A site that mixes charged side chains with exposed nonpolar ones poses a double problem: a binder must cover greasy surface while giving the neighboring polar groups partners or access to water. The target here, a bacterial ProQ/FINO family protein, presents such a mixture across its helices and strands.

Target sequence: MGMAEDFATLEQALADLVLRYEQYFSGLEKREPLPLRGEVERTVRRYIGTPINNTMLKHKFATLVARFNTYREHWNRILRLMEEGKYSRDRFISDLHQRQRGGASPAKAEPDRPTPAGPDNQVERVYREYCEARKSCNLPTDGISRDQIRAAIEKQKPALKGKLGTDDLAFRVVVEDGKPKIKAGLKK

Starting 72-residue minibinder: MSARERREIYLFFRLINALDFLLMLIERYRNNHHHNHHHRQEQIIQIREARERFRRYLREFIDFILETEIDV

Predicted starting complex, target first:
Amino acid sequence: MGMAEDFATLEQALADLVLRYEQYFSGLEKREPLPLRGEVERTVRRYIGTPINNTMLKHKFATLVARFNTYREHWNRILRLMEEGKYSRDRFISDLHQRQRGGASPAKAEPDRPTPAGPDNQVERVYREYCEARKSCNLPTDGISRDQIRAAIEKQKPALKGKLGTDDLAFRVVVEDGKPKIKAGLKK
Amino acid sequence: MSARERREIYLFFRLINALDFLLMLIERYRNNHHHNHHHRQEQIIQIREARERFRRYLREFIDFILETEIDV
């Protein structure tokens, strides 16, 4: 019953399954999404041998099946690598970090500072976000001032300009390891 | 393992898997034994979508690697 409804459900389930496999293979999700995969497989199997008289529904089902088979081939390849011990996230990341750690940063130059008084709205946003992050970590906020945030940003701008090649910086506040931190990167 | 390390692993592996998927789609298109215009158009749409996903994941990974902590 409801072939059009079943195909709409299949389309959504396949999109969800793609996301769940991405999370699984990247380590965000620990369990393979087998129940959802089985649901998709059962719906495909239900209709694969059924004549479909509606041309639009016939085309939609064929598209969904082709898309599912393409993803299944990709997922099965990665699953085989995992079974064979050739998909080593932990070893790869360890090797990457060791190579990065071997590099030394150059000493900071003391550039001439023709820095205009920057717009205080960026400092204000970072200040508010930092205080909110401190509250979320149960840390006091009464020792933190806008001037401290401004000074920290200005102190590091010359090194960031050297590293990133631009004065156009974006700042965001994150919580890492239970501690609020301010990150600087490229404007988007 | 730290939170930053977990995020780097996540961003990197979703990036390489997005590239692998894109390459597999391209290979299927090149080995095309099809037939009709609608099937080839769906393959092109999938390639375009996979390319955009790969580009987004690449940018996000590069931004993460280049991001620097400010000492307060």
């Amino acid at each position: 019953m409801g072939m059009a409804e079943d195909f709409a459900t299949l389309e959504q389930a396949l999109a969800d399954l793609v996301l769940r496999y991405e999370q699984y293979f990247s380590g965000l999700e620990k369990r393979e999404p087998l129940p959802l995969r089985g649901e998709v497989e059962r719906t495909v199997r239900r209709y694969i041998g059924t004549p479909i008289n509606n041309t639009m529904l016939k085309h939609k089902f064929a598209t969904l099946v082709a898309r599912f088979n393409t993803y299944r081939e990709h997922w099965n390849r990665i699953l085989r690598l995992m079974e064979e011990g050739k998909y080593s996230r932990d070893r790869f990341i360890s090797d990457l970090h060791q190579r990065q750690r071997g590099g030394a940063s150059p000493a900071k130059a003391e550039p001439d500072r023709p820095t205009p008084a920057g717009p205080d709205n960026q400092v204000e946003r970072v200040y508010r976000e930092y205080c909110e992050a401190r509250k979320s970590c149960n840390l006091p906020t009464d020792g933190i001032s806008r001037d401290q945030i401004r000074a920290a940003i200005e102190k590091q701008k010359p090194a960031l300009k050297g590293k990133l090649g631009t004065d156009d910086l974006a700042f965001r506040v994150v919580v890492e390891d239970g501690k609020p931190k301010i990150k600087a990167g490229l404007k988007k | 393992m730290s939170a930053r390390e977990r995020r780097e692993i996540y961003l990197f592996f979703r990036l390489i898997n997005a590239l692998d998927f894109l390459l597999m789609l391209i290979e299927r298109y090149r080995n095309n034994h099809h037939h009709n215009h609608h099937h080839r158009q769906e393959q092109i749409i999938q390639i375009r979508e996979a390319r955009e996903r790969f580009r987004r994941y690449l940018r996000e990974f590069i931004d993460f690697i280049l991001e620097t902590e400010i000492d307060v």

The binder has two helices and a C-terminal loop. All structures of the pair are models, and every binding outcome is predicted from them rather than measured. Each mutant is made from, and compared with, the incumbent, the best design so far.

## Mutant 1

What does R28Q, in the binder's first helix, do?

Result: The substitution is computed to be favorable and is carried forward. R28 hydrogen-bonds to and rests against target T70, and forms a salt bridge with target E73. Q28 makes only a hydrogen bond to E73, but binder R14, M24 and H38 gain interactions with target E22, R77 and H59, respectively. The shorter side chain may let the helices settle better.

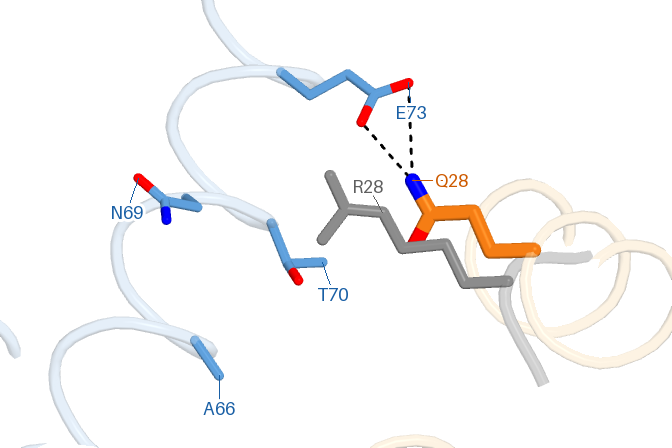
R28Q, with the old side chain gray, the new one orange, and target residues including T70 and E73 blue. Here and below, any dashes link polar atoms that lie close in one sampled model; the text goes by what most predictions agree on, which may be fewer bonds.

## Mutant 2

How does E8L/T68I, spanning the first helix and terminal loop, fare?

Result: The pair is computed to be strongly unfavorable. In the incumbent, binder E8 pairs with target R99 and binder T68 hydrogen-bonds to target K163. Neither new side chain offers that polar chemistry, but the mutant cannot be placed reliably on the target, so its contacts are unknown.

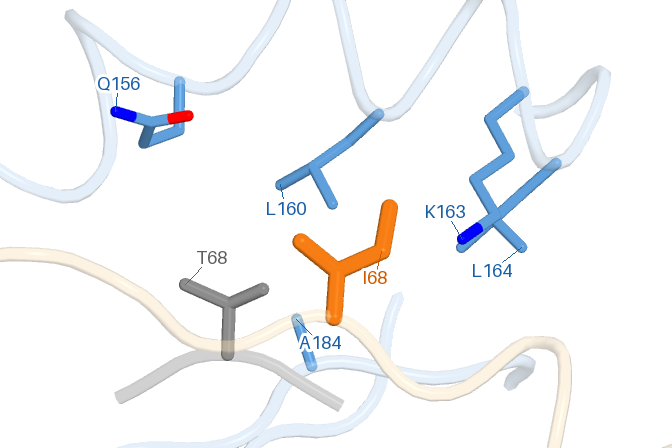
T68I near target L160, K163 and A184.

## Mutant 3

What follows from M24Y/Q28R, a turn apart on the first helix?

Result: An unfavorable change is computed. Binder M24 lies across target T70, E73, H74 and R77, whereas tyrosine only hydrogen-bonds to E73. The restored arginine returns to target T70, and binder D20 loses its hydrogen bond to target H74. A rigid ring may fit less well than flexible methionine, though undoing R28Q could also explain the loss.

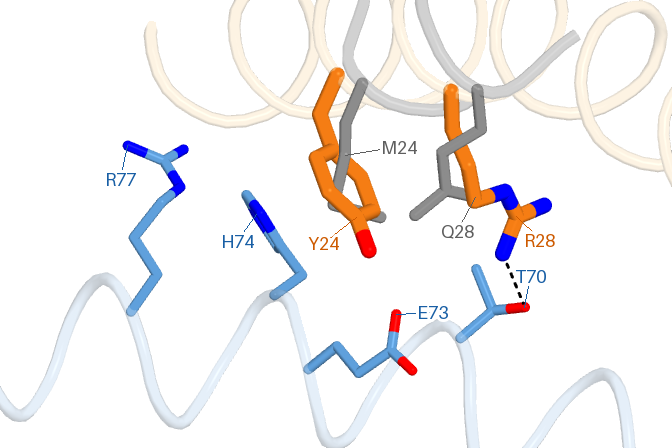
M24Y/Q28R beside target T70, E73, H74 and R77.

## Mutant 4

What does the loop substitution T68I do alone?

Result: It is computed to be about neutral, and the incumbent stays. Isoleucine keeps the contact with target L160 and the backbone hydrogen bond with target A184, while packing replaces the hydrogen bond to target K163. The threonine hydroxyl seems dispensable, which points to E8L, alone or in combination, as the problem in mutant 2.

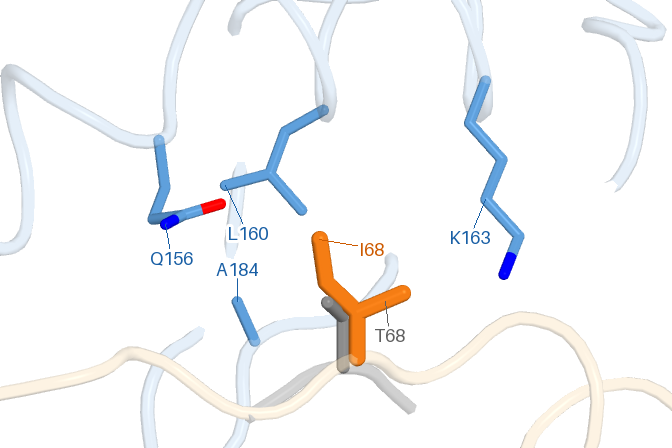
T68I with target Q156, L160, K163 and A184.

## Mutant 5

How does the first helix respond to E8I?

Result: The computed effect is strongly unfavorable. The salt bridge to target R99 disappears, and isoleucine finds no lasting partner. Binder F12 and F13 also lose contact with target F92 and Y87, respectively. Together with mutant 2, this suggests that glutamate helps position the helix in a way these nonpolar replacements cannot.

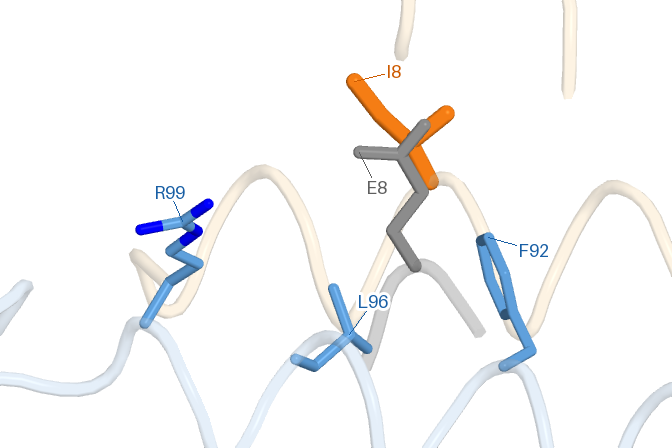
E8I near target F92, L96 and R99.

## Mutant 6

What happens with E5F, near the start of the first helix?

Result: This mutant is computed to be unfavorable. Glutamate grazes target L96, H97 and Q100, while phenylalanine only brushes target F92. Distant contacts also lapse, including binder L66 against target L164. The ring may remain too exposed, though such faint local contacts explain little.

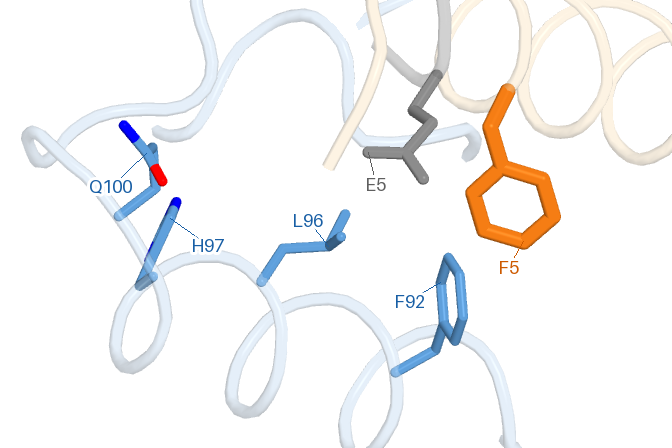
E5F with target F92, L96, H97 and Q100.

## Mutant 7

What does D20N, an acid-to-amide swap in the first helix, do?

Result: The swap is computed to be unfavorable. Aspartate hydrogen-bonds to target H74 and forms a salt bridge with target R77, whereas asparagine merely skims H74. Because the side chains are similar in size, the negative charge probably matters.

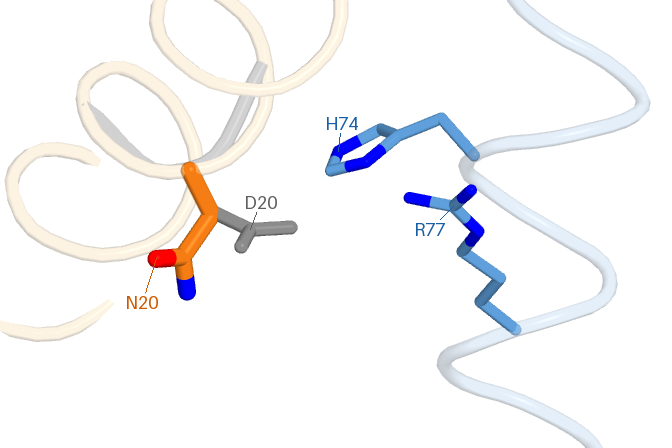
D20N beside target H74 and R77.

## Mutant 8

How does I9L/E42W, with one substitution in each helix, compare?

Result: It is computed to be markedly unfavorable. Binder I9 touches target F92, I93 and L96, but leucine retains only I93. Tryptophan lies against target T63 and A66, giving up glutamate's salt bridge to target R67. Altered branching, lost charge or both could be responsible.

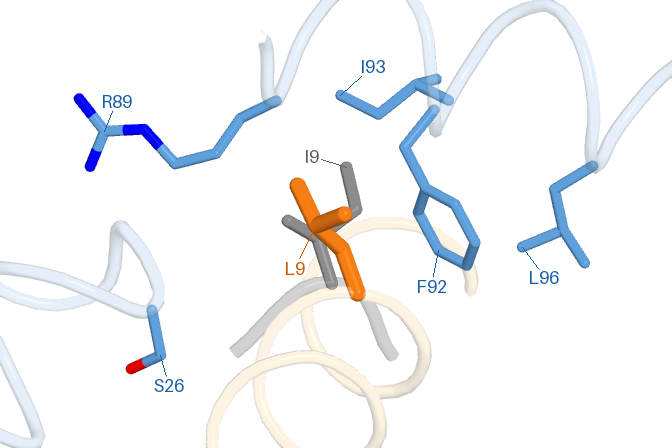
I9L among target F92, I93 and L96.

## Mutant 9

What is the effect of R14T in the first helix?

Result: A large unfavorable shift is computed. Arginine lies along target E22 and pairs with its charge, while threonine makes only glancing contact with target S26. The short, neutral side chain apparently lacks the reach and charge to engage that acid.

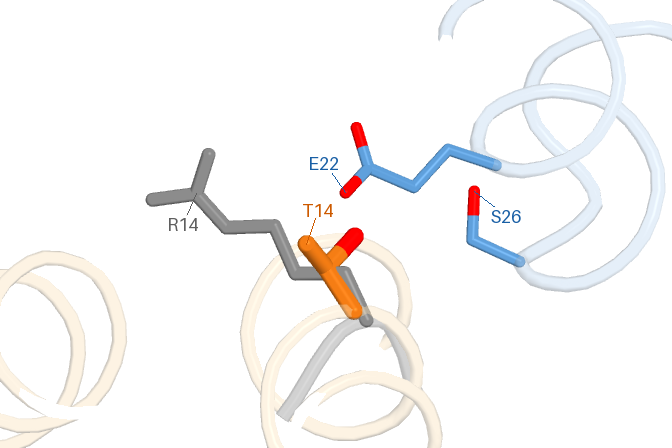
R14T near target E22 and S26.

## Mutant 10

What comes of F13R/E67M, in the first helix and terminal loop?

Result: The combination is computed to be strongly unfavorable. Binder F13 nestles among target S26, Y87, R89 and F92. Arginine hydrogen-bonds to the backbone of target F25 but loses both aromatic partners. Binder M67 still touches target K183 but lacks glutamate's salt bridge to target R172. The binder shifts position, and either substitution could contribute.

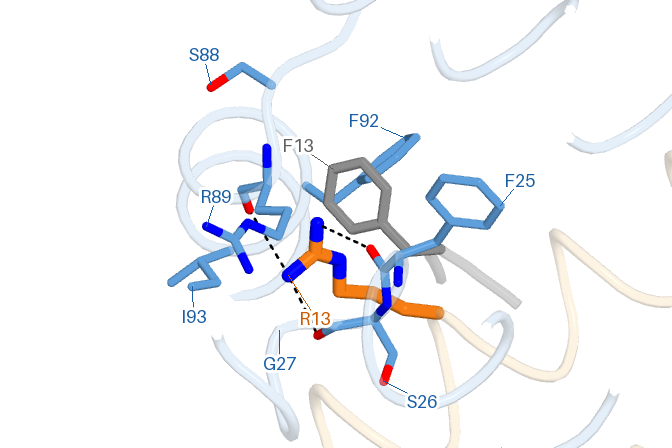
F13R with target F25, S26, R89 and F92.

## Mutant 11

How does N17Y/D20W, midway along the first helix, fare?

Result: The mutant is computed to be highly unfavorable. In the incumbent, binder N17 hydrogen-bonds to target Y87, and binder D20 engages target H74 and R77. Two large rings may crowd this polar patch, but no trustworthy bound arrangement emerges to show it.

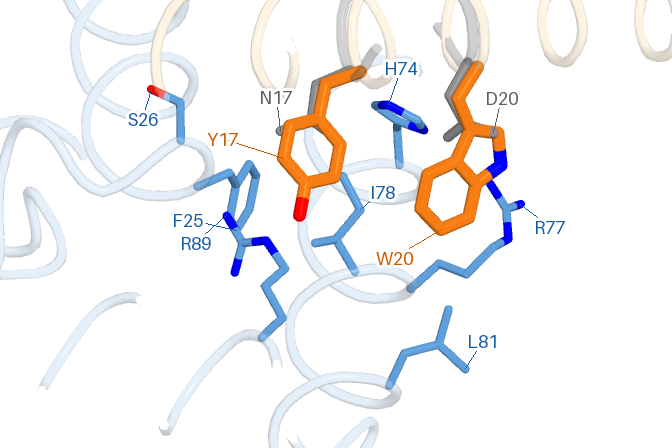
N17Y/D20W with target H74, R77, I78 and R89.

## Mutant 12

What does E42A do in the second helix?

Result: Alanine is computed to be unfavorable here. It makes no persistent contact, the salt bridge to target R67 is gone, and binder H38 loses its hydrogen bond to target H59. Mutant 8 loses these interactions too, consistent with a preference for an acid at this position.

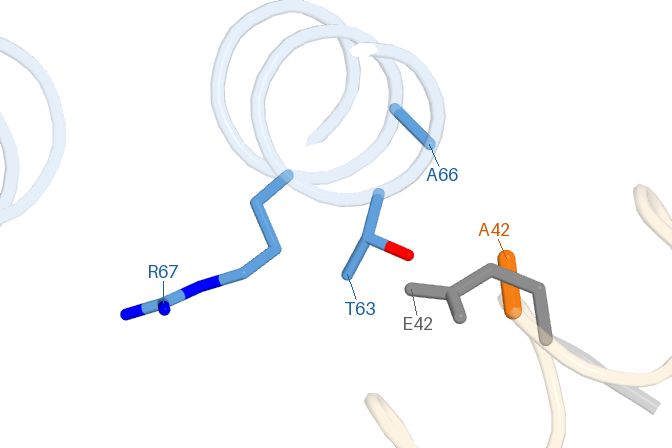
E42A beside target T63, A66 and R67.

## Mutant 13

What follows from H39F/Q46M, both in the second helix?

Result: The pair is computed to be favorable, and this mutant becomes the incumbent. Binder Q46 touches only target R67, whereas methionine also reaches target T70 and Y71, although binder L25 loses contact with T70. Binder position 39 has no lasting target contact in either form. Broader nonpolar packing by methionine is a plausible cause, but neither substitution is tested alone.

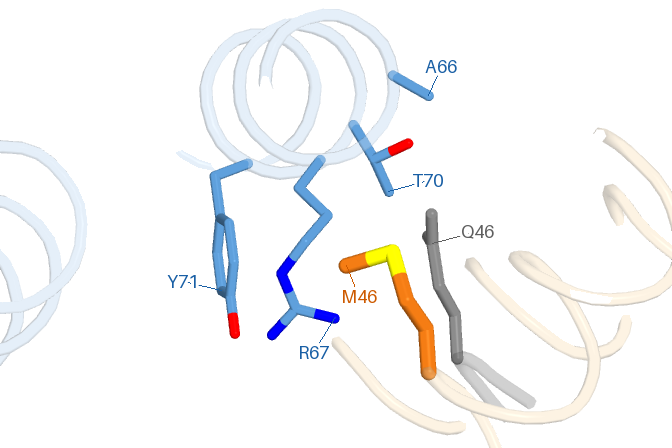
Q46M with target R67, T70 and Y71.

## Mutant 14

How does M24Q in the first helix compare?

Result: The computed change is unfavorable. Methionine spans target E73, H74 and R77, while glutamine touches and hydrogen-bonds to H74 alone. Binder D20 loses its own bond to that histidine, so the amide may simply displace an existing partner while covering less surface.

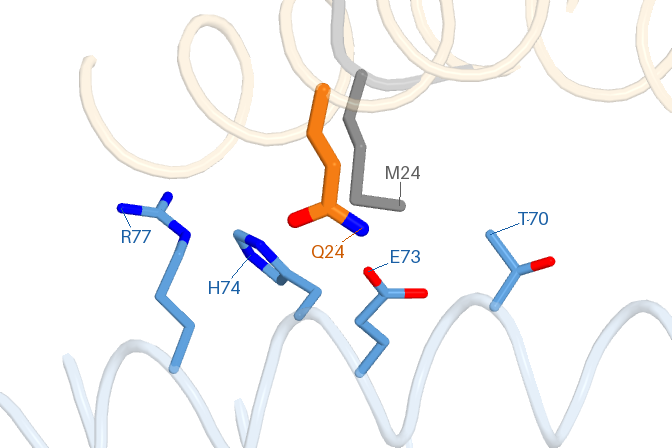
M24Q among target T70, E73, H74 and R77.

## Mutant 15

What happens when a loop substitution joins it in M24Q/T68V?

Result: Together they are computed to be unfavorable. Binder Q24 again replaces binder D20 in bonding to target H74. Valine preserves the contact with target L160 and the backbone bond to target A184, but not the hydrogen bond to target K163. Given mutants 4 and 14, M24Q is the likelier cause.

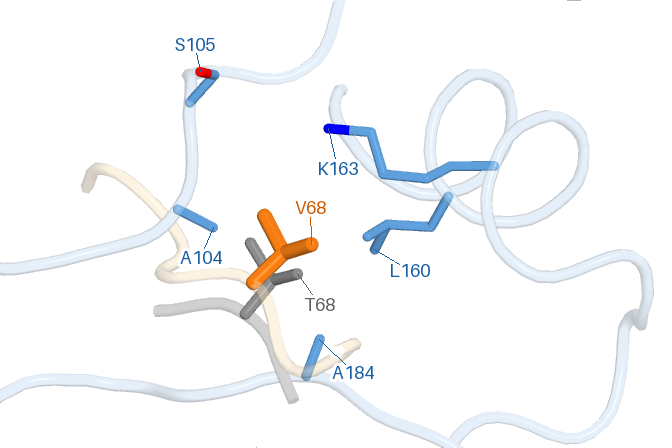
T68V near target L160, K163 and A184.

## Mutant 16

What does M24Q/R59E, which alters both helices, do?

Result: This mutant is computed to be unfavorable. Binder R59 has no regular partner, whereas glutamate forms a salt bridge with target K188. Binder Q24 touches target H74 and hydrogen-bonds to target R77 and the target T70 backbone. These new polar contacts apparently do not make up for methionine's packing.

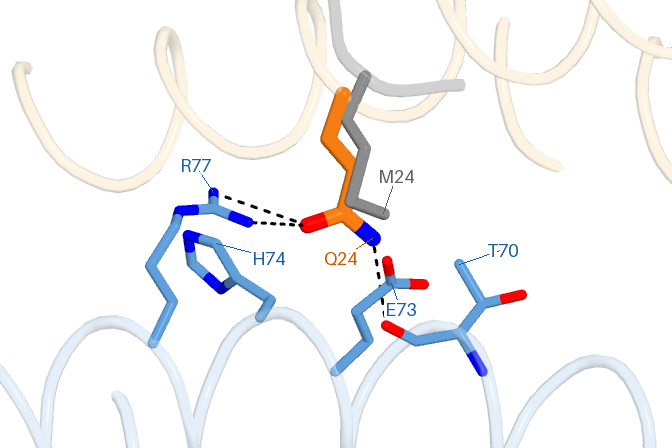
M24Q with target T70, E73, H74 and R77.

## The overall best design

Mutant 13, carrying R28Q/H39F/Q46M, is the overall best and is computed to be far more favorable than the start, with a confidently modeled interface.

Final sequence: MSARERREIYLFFRLINALDFLLMLIEQYRNNHHHNHHFRQEQIIMIREARERFRRYLREFIDFILETEIDV

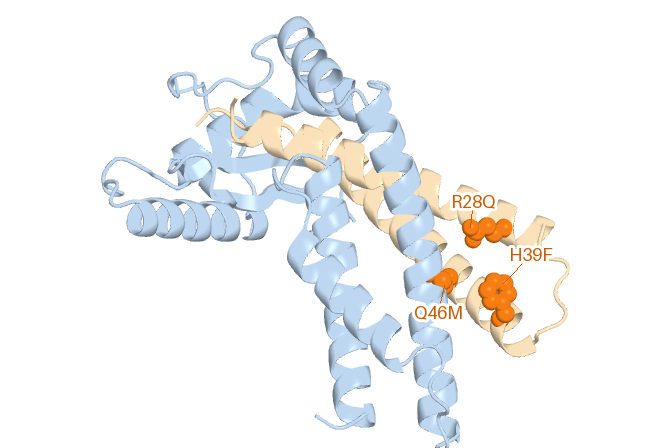
The whole final complex, with the target pale blue, the binder pale orange and the side chains that differ from the start as orange spheres.

## What this target wants

On the binder's first helix, the predictions favor nonpolar I9 and F13 around target F92, flexible M24 across target H74 and R77, acidic D20 facing R77, and glutamine over arginine at position 28. They also favor keeping binder E8 and R14, although the final model shows these packing against target L96 and E22 without salt bridges.

On the second helix, they favor an acid at position 42 opposite target R67, and M46, introduced with F39, against target T70 and Y71. The binder's loop pairs with a target strand through the backbones of T68 and I70. Position 68 tolerates isoleucine, while binder I70 and V72 supply nonpolar packing that no mutant tests.

The predictions argue against removing paired charges, making binder position 24 polar, or introducing bulky rings at binder positions 5, 17, 20 and 42, though the last three receive rings only in double mutants.